The target is a nitrilase-related carbon-nitrogen hydrolase from Actinomycetes, possibly one domain of the full protein.

Target sequence: MGENLVVAAVQPRVLDGDVEANVASHAESIISADARLVVFPELSLTGYRVDAEPVDLAGDAVAELVRACAATRSVALAGAPVETPGGRFIAMVRVDAAGVTVAYRKTF

Starting binder, a 66-residue minibinder: MTVELTLEQYEIIEEALLALWASSIGGYSKDRERINRIVIRLLRQAPKLSPAELRREVREAMREAQ

Structure prediction before any mutation:
Amino acid sequence: MGENLVVAAVQPRVLDGDVEANVASHAESIISADARLVVFPELSLTGYRVDAEPVDLAGDAVAELVRACAATRSVALAGAPVETPGGRFIAMVRVDAAGVTVAYRKTF
Amino acid sequence: MTVELTLEQYEIIEEALLALWASSIGGYSKDRERINRIVIRLLRQAPKLSPAELRREVREAMREAQ
Repeated sequence: MGENLVVAAVQPRVLDGDVEANVASHAESIISADARLVVFPELSLTGYRVDAEPVDLAGDAVAELVRACAATRSVALAGAPVETPGGRFIAMVRVDAAGVTVAYRKTF
Repeated sequence: MTVELTLEQYEIIEEALLALWASSIGGYSKDRERINRIVIRLLRQAPKLSPAELRREVREAMREAQ
């Protein structure tokens, strides 16, 4: 059966530099949308400045997003600056019940 | 906003969203808002388009993102 898939594009309120608050609002948006794919704007996890502090993708803050995706069986696309041994990048991350992966990254 | 897509439309859209993000200059607030508007327009159109028409709209969106 060809089932239709719900895609939501959301623009949550973003507080510059407050990753914990932004993750909470993103998680709330994921739960509320209850969609197959939830799309957030670039840099939505840290704010609208390229100089925002990088997000630790293995940290506790992003785990809330994983739980929200698991609860709704959804995928989320969100953006954040990340820092790696190879440098600092703007990342688009893909979040689902299995965790967080970097779907794409680019230099500033 | 929300839209409902067939599986083929969804596959085209998911790939397109990553490509649109990759095509932007990155990070600057005006580019982010512009790309978001393009994404919203593409999503709004997608349910009304055949897969071939949607791929065409994606190519146009990619040109606009540059």

Every structure and every binding outcome described here was computed by a model; none was measured in a laboratory.

The first round changed two neighbors on the binder's helix 1, L17Y and L18S, with the starting design as the reference. The pair was predicted to bind about as well as before, so the reference stayed as it was. Leu17 had packed on the target's Val39; Tyr17 kept that contact, added Leu77 and Met92, and hydrogen-bonded to the backbone of Phe40. Leu18 had rested on the target's Leu77 and Ala103, whereas Ser18 touched Tyr104 instead. The small, polar serine probably gave up some greasy contact, which may have offset what the tyrosine gained.

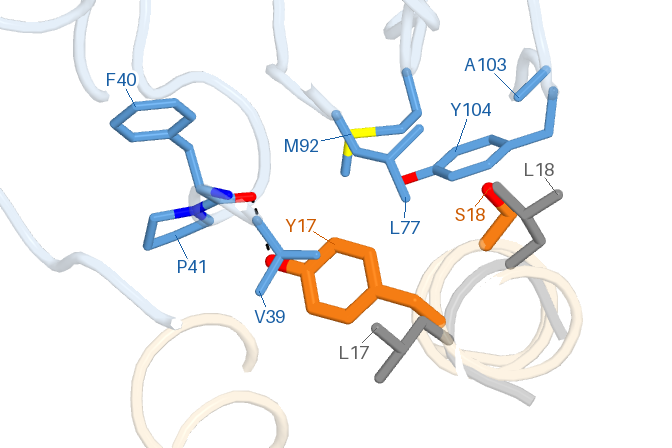
Close-up of L17Y and L18S, with the old side chains gray, the new ones orange, and the target's Val39, Phe40, Pro41, Leu77, Met92, Ala103 and Tyr104 blue. In every panel, a dashed line is a polar contact in that particular model; a bond that most other predictions lack is treated as absent in the text.

Another round combined L5N and T6Q, at the end of the binder's first strand, with Y28M in a loop. By the model, this version was far less likely to bind, and the reference was kept. Leu5 had paired backbone to backbone with the target's own Leu5 and covered its Val7; Thr6 and Tyr28 had made only slight contacts, with Asn4 and Val50. The model could not place the new version reliably, so its contacts cannot be compared. Polar asparagine is a poor match for greasy Val7, which may have contributed, but the three edits were not separated.

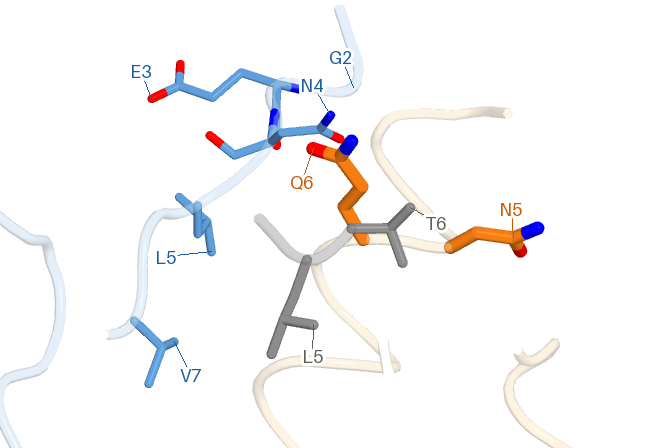
Close-up of L5N and T6Q, with the variant laid onto the earlier design's pose and the target's Gly2, Glu3, Asn4, Leu5 and Val7 drawn.

The edits Y10W and E14I came next, both on helix 1. The double change was predicted to bind far worse and was dropped. In the reference, Tyr10 lay against the target's Leu5, Val7, Arg36 and Leu37, while Glu14 formed a salt bridge with Arg94. Once again no trustworthy placement emerged. Isoleucine has no charge with which to hold Arg94, a likely part of the problem, though the share owed to the tryptophan is unknown.

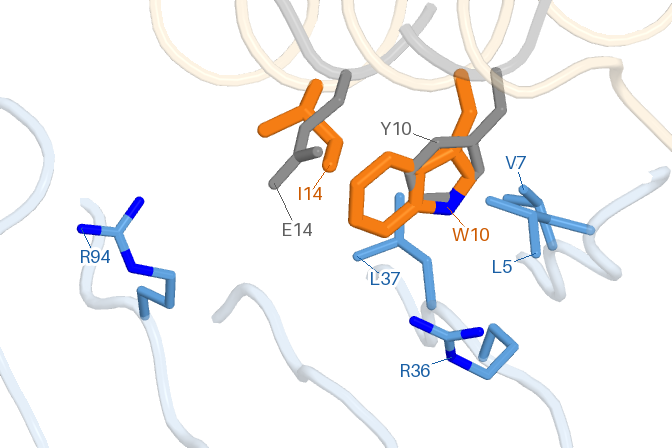
Close-up of Y10W and E14I, with the target's Leu5, Val7, Arg36, Leu37 and Arg94 drawn.

A22L was then tried alone, near the end of helix 1. The model rated it less likely to bind, and Ala22 was retained. Both alanine and leucine packed on the target's Tyr104, so the bigger side chain brought no new partner here. Meanwhile, two hydrogen bonds elsewhere disappeared: Ser24 to the target's Lys106, and Arg32 to the backbone of Tyr48. The added bulk may have disturbed these neighbors.

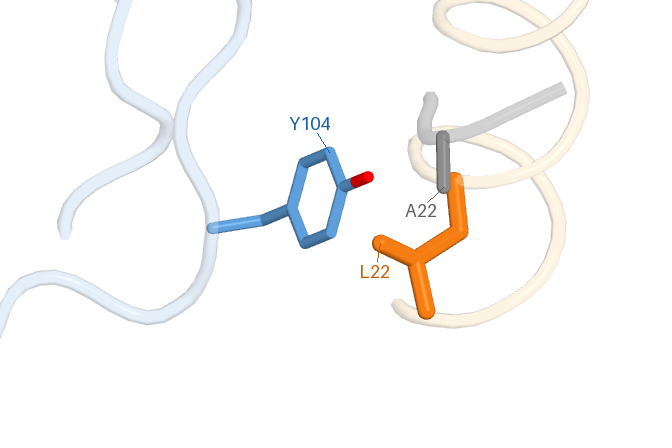
Close-up of A22L, with the target's Tyr104 drawn.

The following round joined L5F on the first strand to R32K on helix 2. It was predicted to bind worse, leaving the reference unchanged. Phe5 preserved both the backbone pairing with the target's Leu5 and the packing on Val7. Lys32 still lay against Glu42 but lost Tyr48, including the hydrogen bond to its backbone. Arginine can form more hydrogen bonds than lysine, which may explain that loss; whether it drove the result cannot be told from a paired edit.

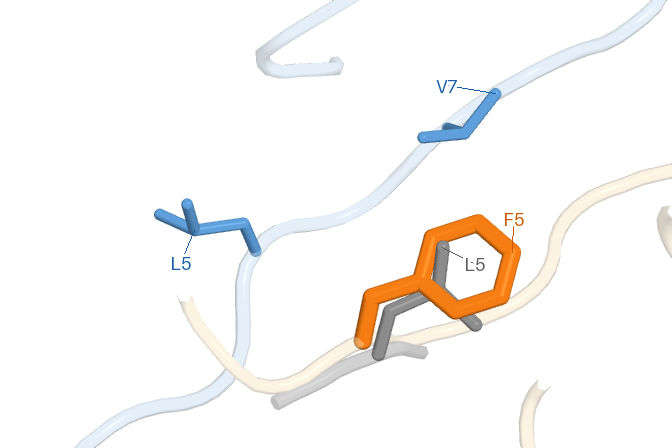
Close-up of L5F, with the target's Leu5 and Val7 drawn.

Round six altered the binder's first residue and a loop glycine: M1F with G26L. By the model, the result was less likely to bind, and neither edit was carried forward. Phe1 kept the backbone pairing with the target's Ala9 and also packed on it. Leu26 retained only a slight touch on Lys106, where Gly26 had also brushed Glu42 and Ile90. Trp21's backbone and Ser24 both lost their hydrogen bonds to Lys106. Leucine's extra size in a tight loop may have cost those bonds, although Ile25 gained packing on Tyr104 and Lys106.

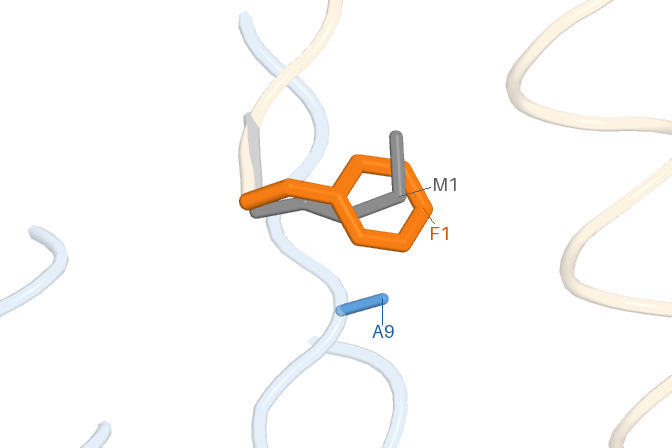
Close-up of M1F, with the target's Ala9 drawn.

Three edits arrived together in the next round: M1L, L5A and E14D. The combination was predicted to bind far worse, so it was set aside. Leu1 and Ala5 kept their backbone pairings with the target's Ala9 and Leu5, and Asp14 still held Arg94 in a salt bridge. What went missing was the packing of residue 5 on Val7 and of Thr2 on Ala8. Alanine is probably too small to cover Val7, but the lost contacts look modest beside so large a drop.

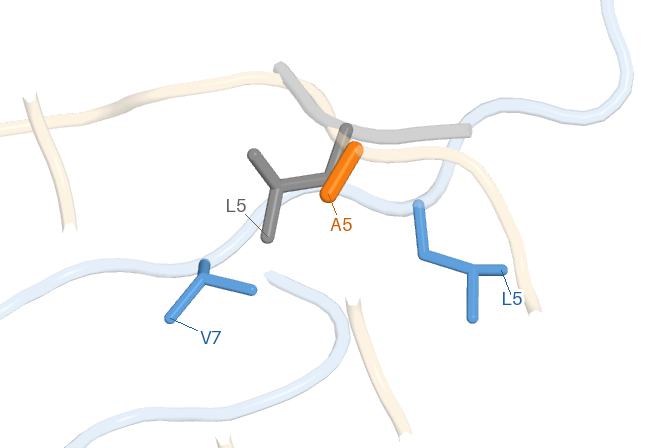
Close-up of L5A, with the target's Leu5 and Val7 drawn.

L43F, on helix 2, was tested by itself. It was less likely to bind, by the model, and Leu43 stayed. The phenylalanine actually touched more of the target, adding Ala9 and Val39 to the original Val7. Elsewhere, Thr2 let go of Ala8, Tyr10 of Arg36, and Arg32 of its hydrogen bond to the Tyr48 backbone. The larger ring may have gained its own contacts at its neighbors' expense.

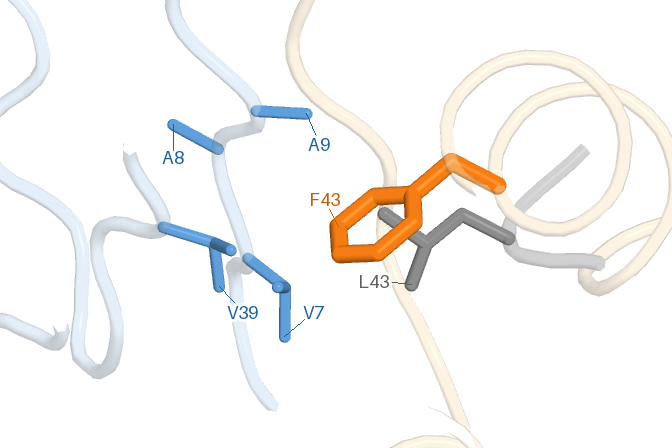
Close-up of L43F, with the target's Val7, Ala8, Ala9 and Val39 drawn.

L18P, in the middle of helix 1, was another single edit. It was predicted to bind better and became the new reference. Pro18 rested on the same target residues as Leu18 had, Leu77 and Ala103. New packing appeared at a distance: Thr2 on Val6, Trp21 on Pro41, and Asn36 on Gln11. Proline usually disfavors helices, so the gain is surprising, and the contacts at position 18 do not account for it.

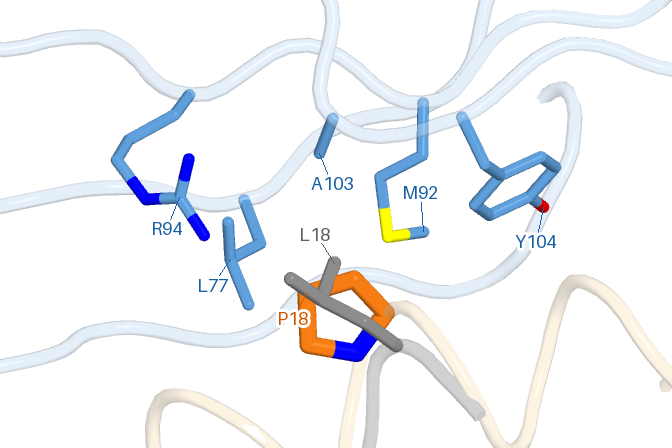
Close-up of L18P, with the target's Leu77, Met92, Arg94, Ala103 and Tyr104 drawn.

On that Pro18 background, L5I was paired with N36G on helix 2. The model predicted worse binding, and the reference held. Ile5 kept the pairing with the target's Leu5 and the packing on Val7. Gly36, with no side chain to offer, hardly reached Gln11, on which Asn36 had packed. Trp21 lost its packing on Tyr104 and its backbone hydrogen bond to Lys106, and Ser24 also lost its bond to Lys106. The missing asparagine side chain is one plausible cost, but the test does not isolate it.

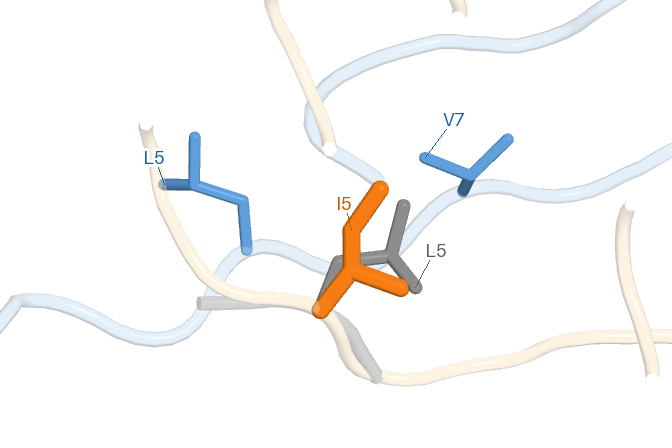
Close-up of L5I, with the target's Leu5 and Val7 drawn.

The next trio was Y10F, P18L and S24P, the second of which restored the original leucine. Together they were less likely to bind, by the model, and none was adopted. Phe10 kept all four of tyrosine's partners: the target's Leu5, Val7, Arg36 and Leu37. Leu18 held Leu77 but not Ala103. Pro24 lost both hydrogen bonds Ser24 had made to Lys106, one through its backbone and one through its side chain. Proline has less hydrogen-bonding capacity than serine, a likely contributor.

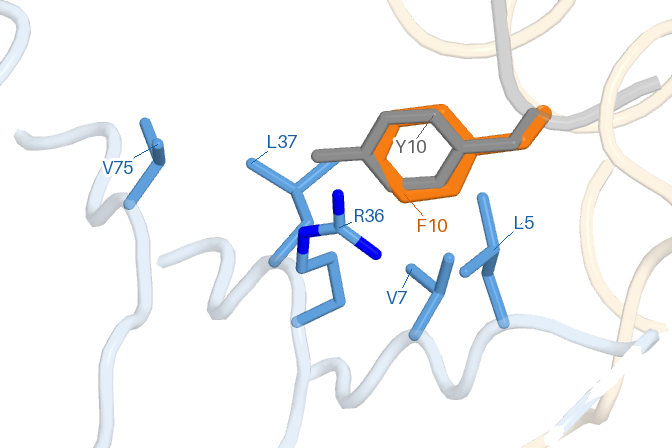
Close-up of Y10F, with the target's Leu5, Val7, Arg36, Leu37 and Val75 drawn.

L7R, at the start of helix 1, was then combined with G26P in the loop. The pair was predicted to bind better and was carried forward as the reference. Leu7 had made only a glancing contact with the target's Leu5; Arg7 instead formed a salt bridge with Glu3. Pro26 packed on Ile90 and Lys106, which Gly26 had merely grazed. Nearby, the backbones of Trp21 and Ala22 hydrogen-bonded to Tyr104 and Lys106, and Ser24 gained a bond to Glu42. Opposite charges at position 7 and a larger nonpolar surface at position 26 both plausibly helped, in shares unknown.

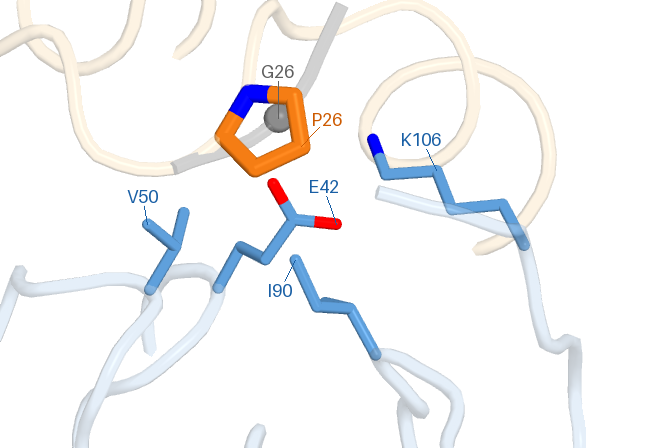
Close-up of G26P, with the target's Glu42, Val50, Ile90 and Lys106 drawn.

Two strand edits, E4I and L5E, were made along with I40P on helix 2. This version was predicted to bind far worse, and the reference stood. Ile4 now paired with the target's Leu5 and packed on it, while Glu5 lost that pairing and the packing on Val7. Met1 and Val3 also lost their backbone bonds, to Ala9 and Val7, and Thr2 took up the one to Val7. Pro40 no longer made even Ile40's light contacts with Ala9 and Gln11. A charged glutamate suits greasy Val7 badly, which may have helped unsettle the strand.

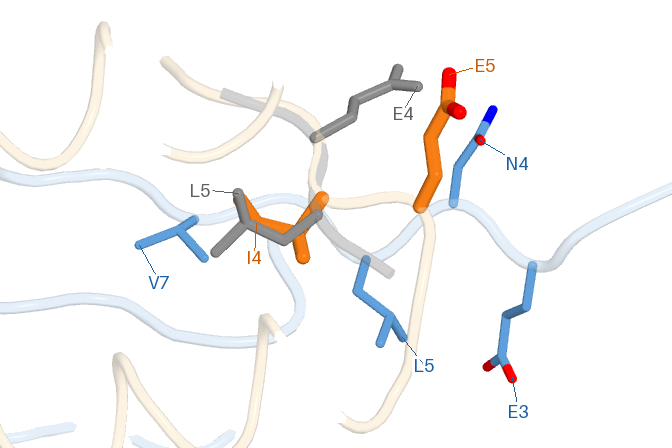
Close-up of E4I and L5E, with the old binder laid onto the new pose and the target's Glu3, Asn4, Leu5 and Val7 drawn.

Valine replaced three residues in the following round: T2V, E14V and L17V. By the model, the triple edit was less likely to bind, so the earlier residues were kept. Val2 only grazed the target's Ala8, on which Thr2 had packed. Val14 stayed against Leu37 but gave up the salt bridge with Arg94. Val17 kept Val39 and added Leu77. The backbone bonds from Trp21 and Ala22 vanished as well. Losing the charge at position 14 is a reasonable suspect, though not a proven one.

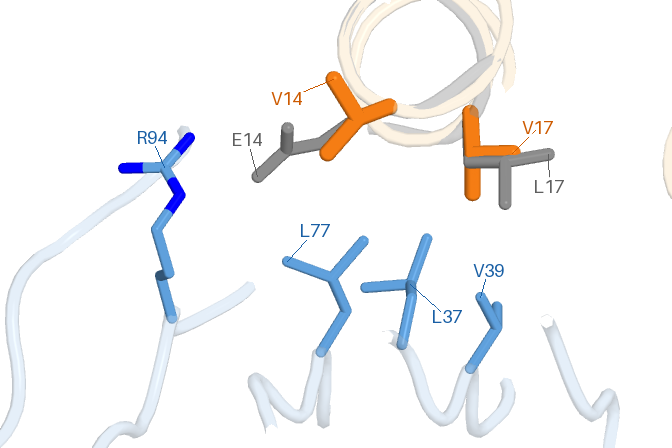
Close-up of L17V and E14V, with the target's Leu37, Val39, Leu77 and Arg94 drawn.

L5R and R7V together moved the positive charge from helix 1 to the strand. The swap was predicted to bind far worse and was rejected. Arg5 only brushed the target's Glu3, losing both the backbone pairing with Leu5 and the cover over the target's Val7. The binder's new Val7 had no steady partner, so the salt bridge to Glu3 was gone. A charged side chain in a greasy spot and an uncharged one facing an acid are both poor matches.

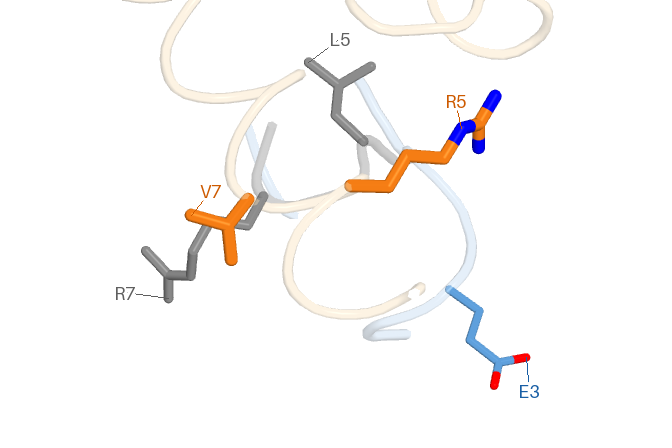
Close-up of L5R and R7V, with the old binder laid onto the new pose and the target's Glu3 drawn.

A22L returned on the current reference, this time with S24G in the loop and S29P at the start of helix 2. The set was more likely to bind, by the model, and all three edits joined the reference. Leu22 now packed on the target's Ile90, Ala91 and Met92 as well as Tyr104, and kept the backbone bond to Lys106. Gly24 kept its backbone bond to Lys106 but lost serine's side-chain bonds to Glu42 and Lys106. Residue 29 touched nothing before or after. Leucine's larger greasy surface probably helped here, unlike in its earlier solo test, but its companions may matter too.

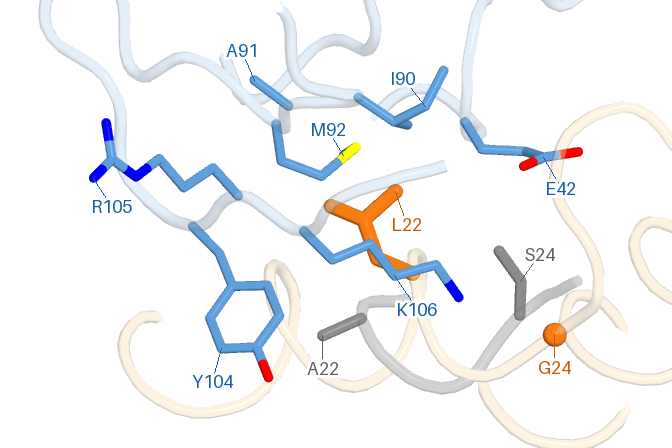
Close-up of A22L and S24G, with the target's Glu42, Ile90, Ala91, Met92, Tyr104, Arg105 and Lys106 drawn.

V3L on the strand was tried with L17F on helix 1. The prediction was far worse binding, and the reference remained. Leu3 kept its backbone pairing with the target's Val7 and added packing on it, and Phe17 still lay on Val39. The only listed loss was Thr2's packing on Val6. These contacts do not explain so large a drop.

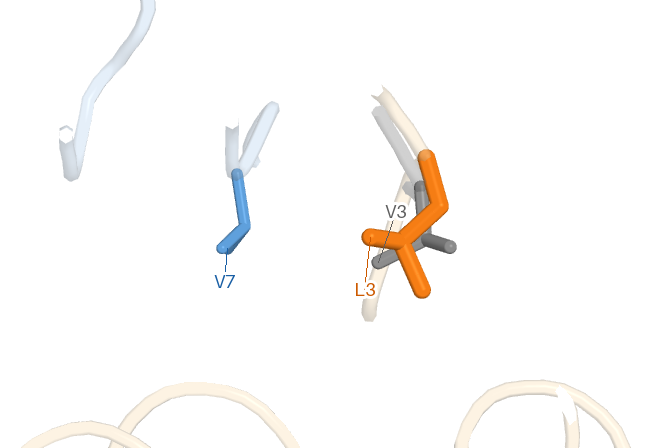
Close-up of V3L, with the target's Val7 drawn.

E14Q and R32W changed a charged residue on each helix. The result was far less likely to bind, by the model, and both charges were retained. Gln14 made a hydrogen bond to the target's Arg94 in place of glutamate's salt bridge, and no longer packed on Leu37. Trp32 spread over Gln11, Pro41 and Tyr48 but lost Arg32's packing and salt bridge with Glu42. Neither neutral side chain can form a salt bridge, which probably hurt.

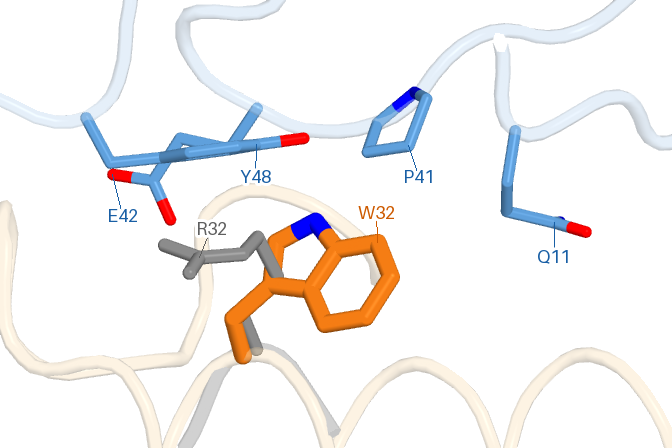
Close-up of R32W, with the target's Gln11, Pro41, Glu42 and Tyr48 drawn.

E4D, a single edit on the first strand, shortened an acidic side chain without changing its charge. It was predicted to bind about equally well, and Glu4 was kept. Both residues packed on the target's Asn4, and Leu22 picked up a contact with Lys106. Keeping the same charge and nearly the same size may be why so little changed.

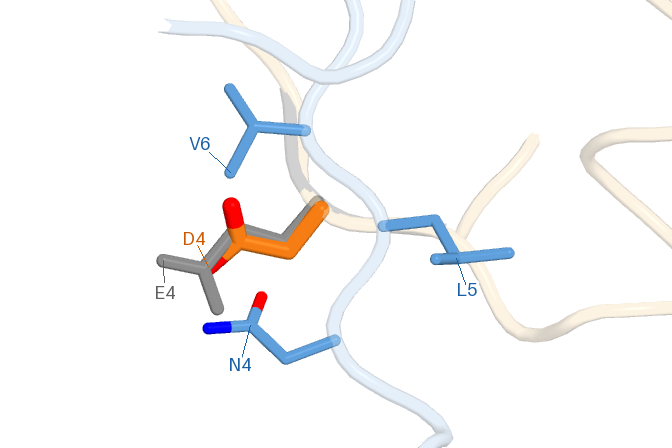
Close-up of E4D, with the target's Asn4, Leu5 and Val6 drawn.

The best design overall was therefore the reference set by A22L, S24G and S29P, which also carried L18P, L7R and G26P. It was predicted to bind far better than the starting design.

Best design: MTVELTREQYEIIEEALPALWLSGIPGYPKDRERINRIVIRLLRQAPKLSPAELRREVREAMREAQ

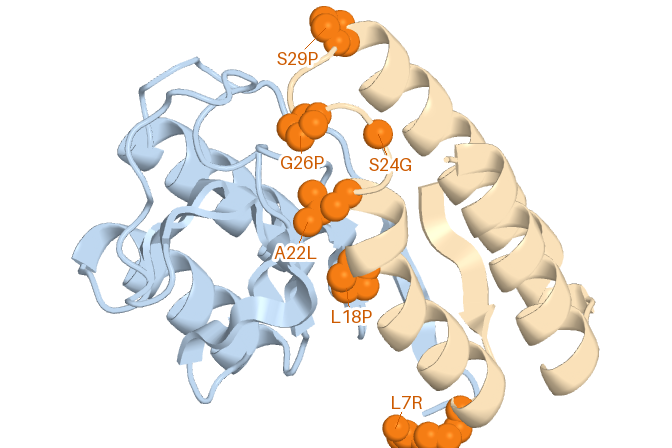
The whole final complex, with the target pale blue, the binder pale orange, and the side chains that differ from the start shown as orange spheres.

The predictions favored a binder that lined its first strand up with the target's strand from Leu5 to Ala9. Met1, Val3 and Leu5 paired there through their backbones, while Leu5 also covered Val7. Position 5 called for a greasy side chain: asparagine, glutamate and arginine all came with large losses. Even alanine, isoleucine and phenylalanine never matched leucine, though every change there had company. At position 4, aspartate served about as well as glutamate.

On helix 1, Tyr10 and Leu17 covered the greasy patch around Leu5, Val7, Leu37 and Val39, and no replacement at either position improved the prediction. An acid at position 14 faced Arg94, and the neutral replacements all came in losing sets. Aspartate kept the salt bridge but also sat in a losing set, so glutamate remains the safer choice. Arg7, opposite Glu3, arrived in a winning pair. Pro18 won on its own, for reasons the contacts leave open.

Around Ile90, Met92, Tyr104 and Lys106, the favored features were a large greasy residue at 22, proline at 26 and a residue at 24 that kept its backbone bond to Lys106. Leu22 helped only in the later background, so it should be judged in context. On helix 2, Arg32 suited acidic Glu42 and neighboring Tyr48 better than lysine or tryptophan did, although both were tested in company. Leu43 was better left alone, since phenylalanine lost by itself.

What to avoid, on these predictions, is charge or polarity over Val7, loss of the charges facing Arg94 and Glu42, and added bulk that gains contacts locally while loosening its neighbors. A longer list of contacts did not reliably mean better predicted binding.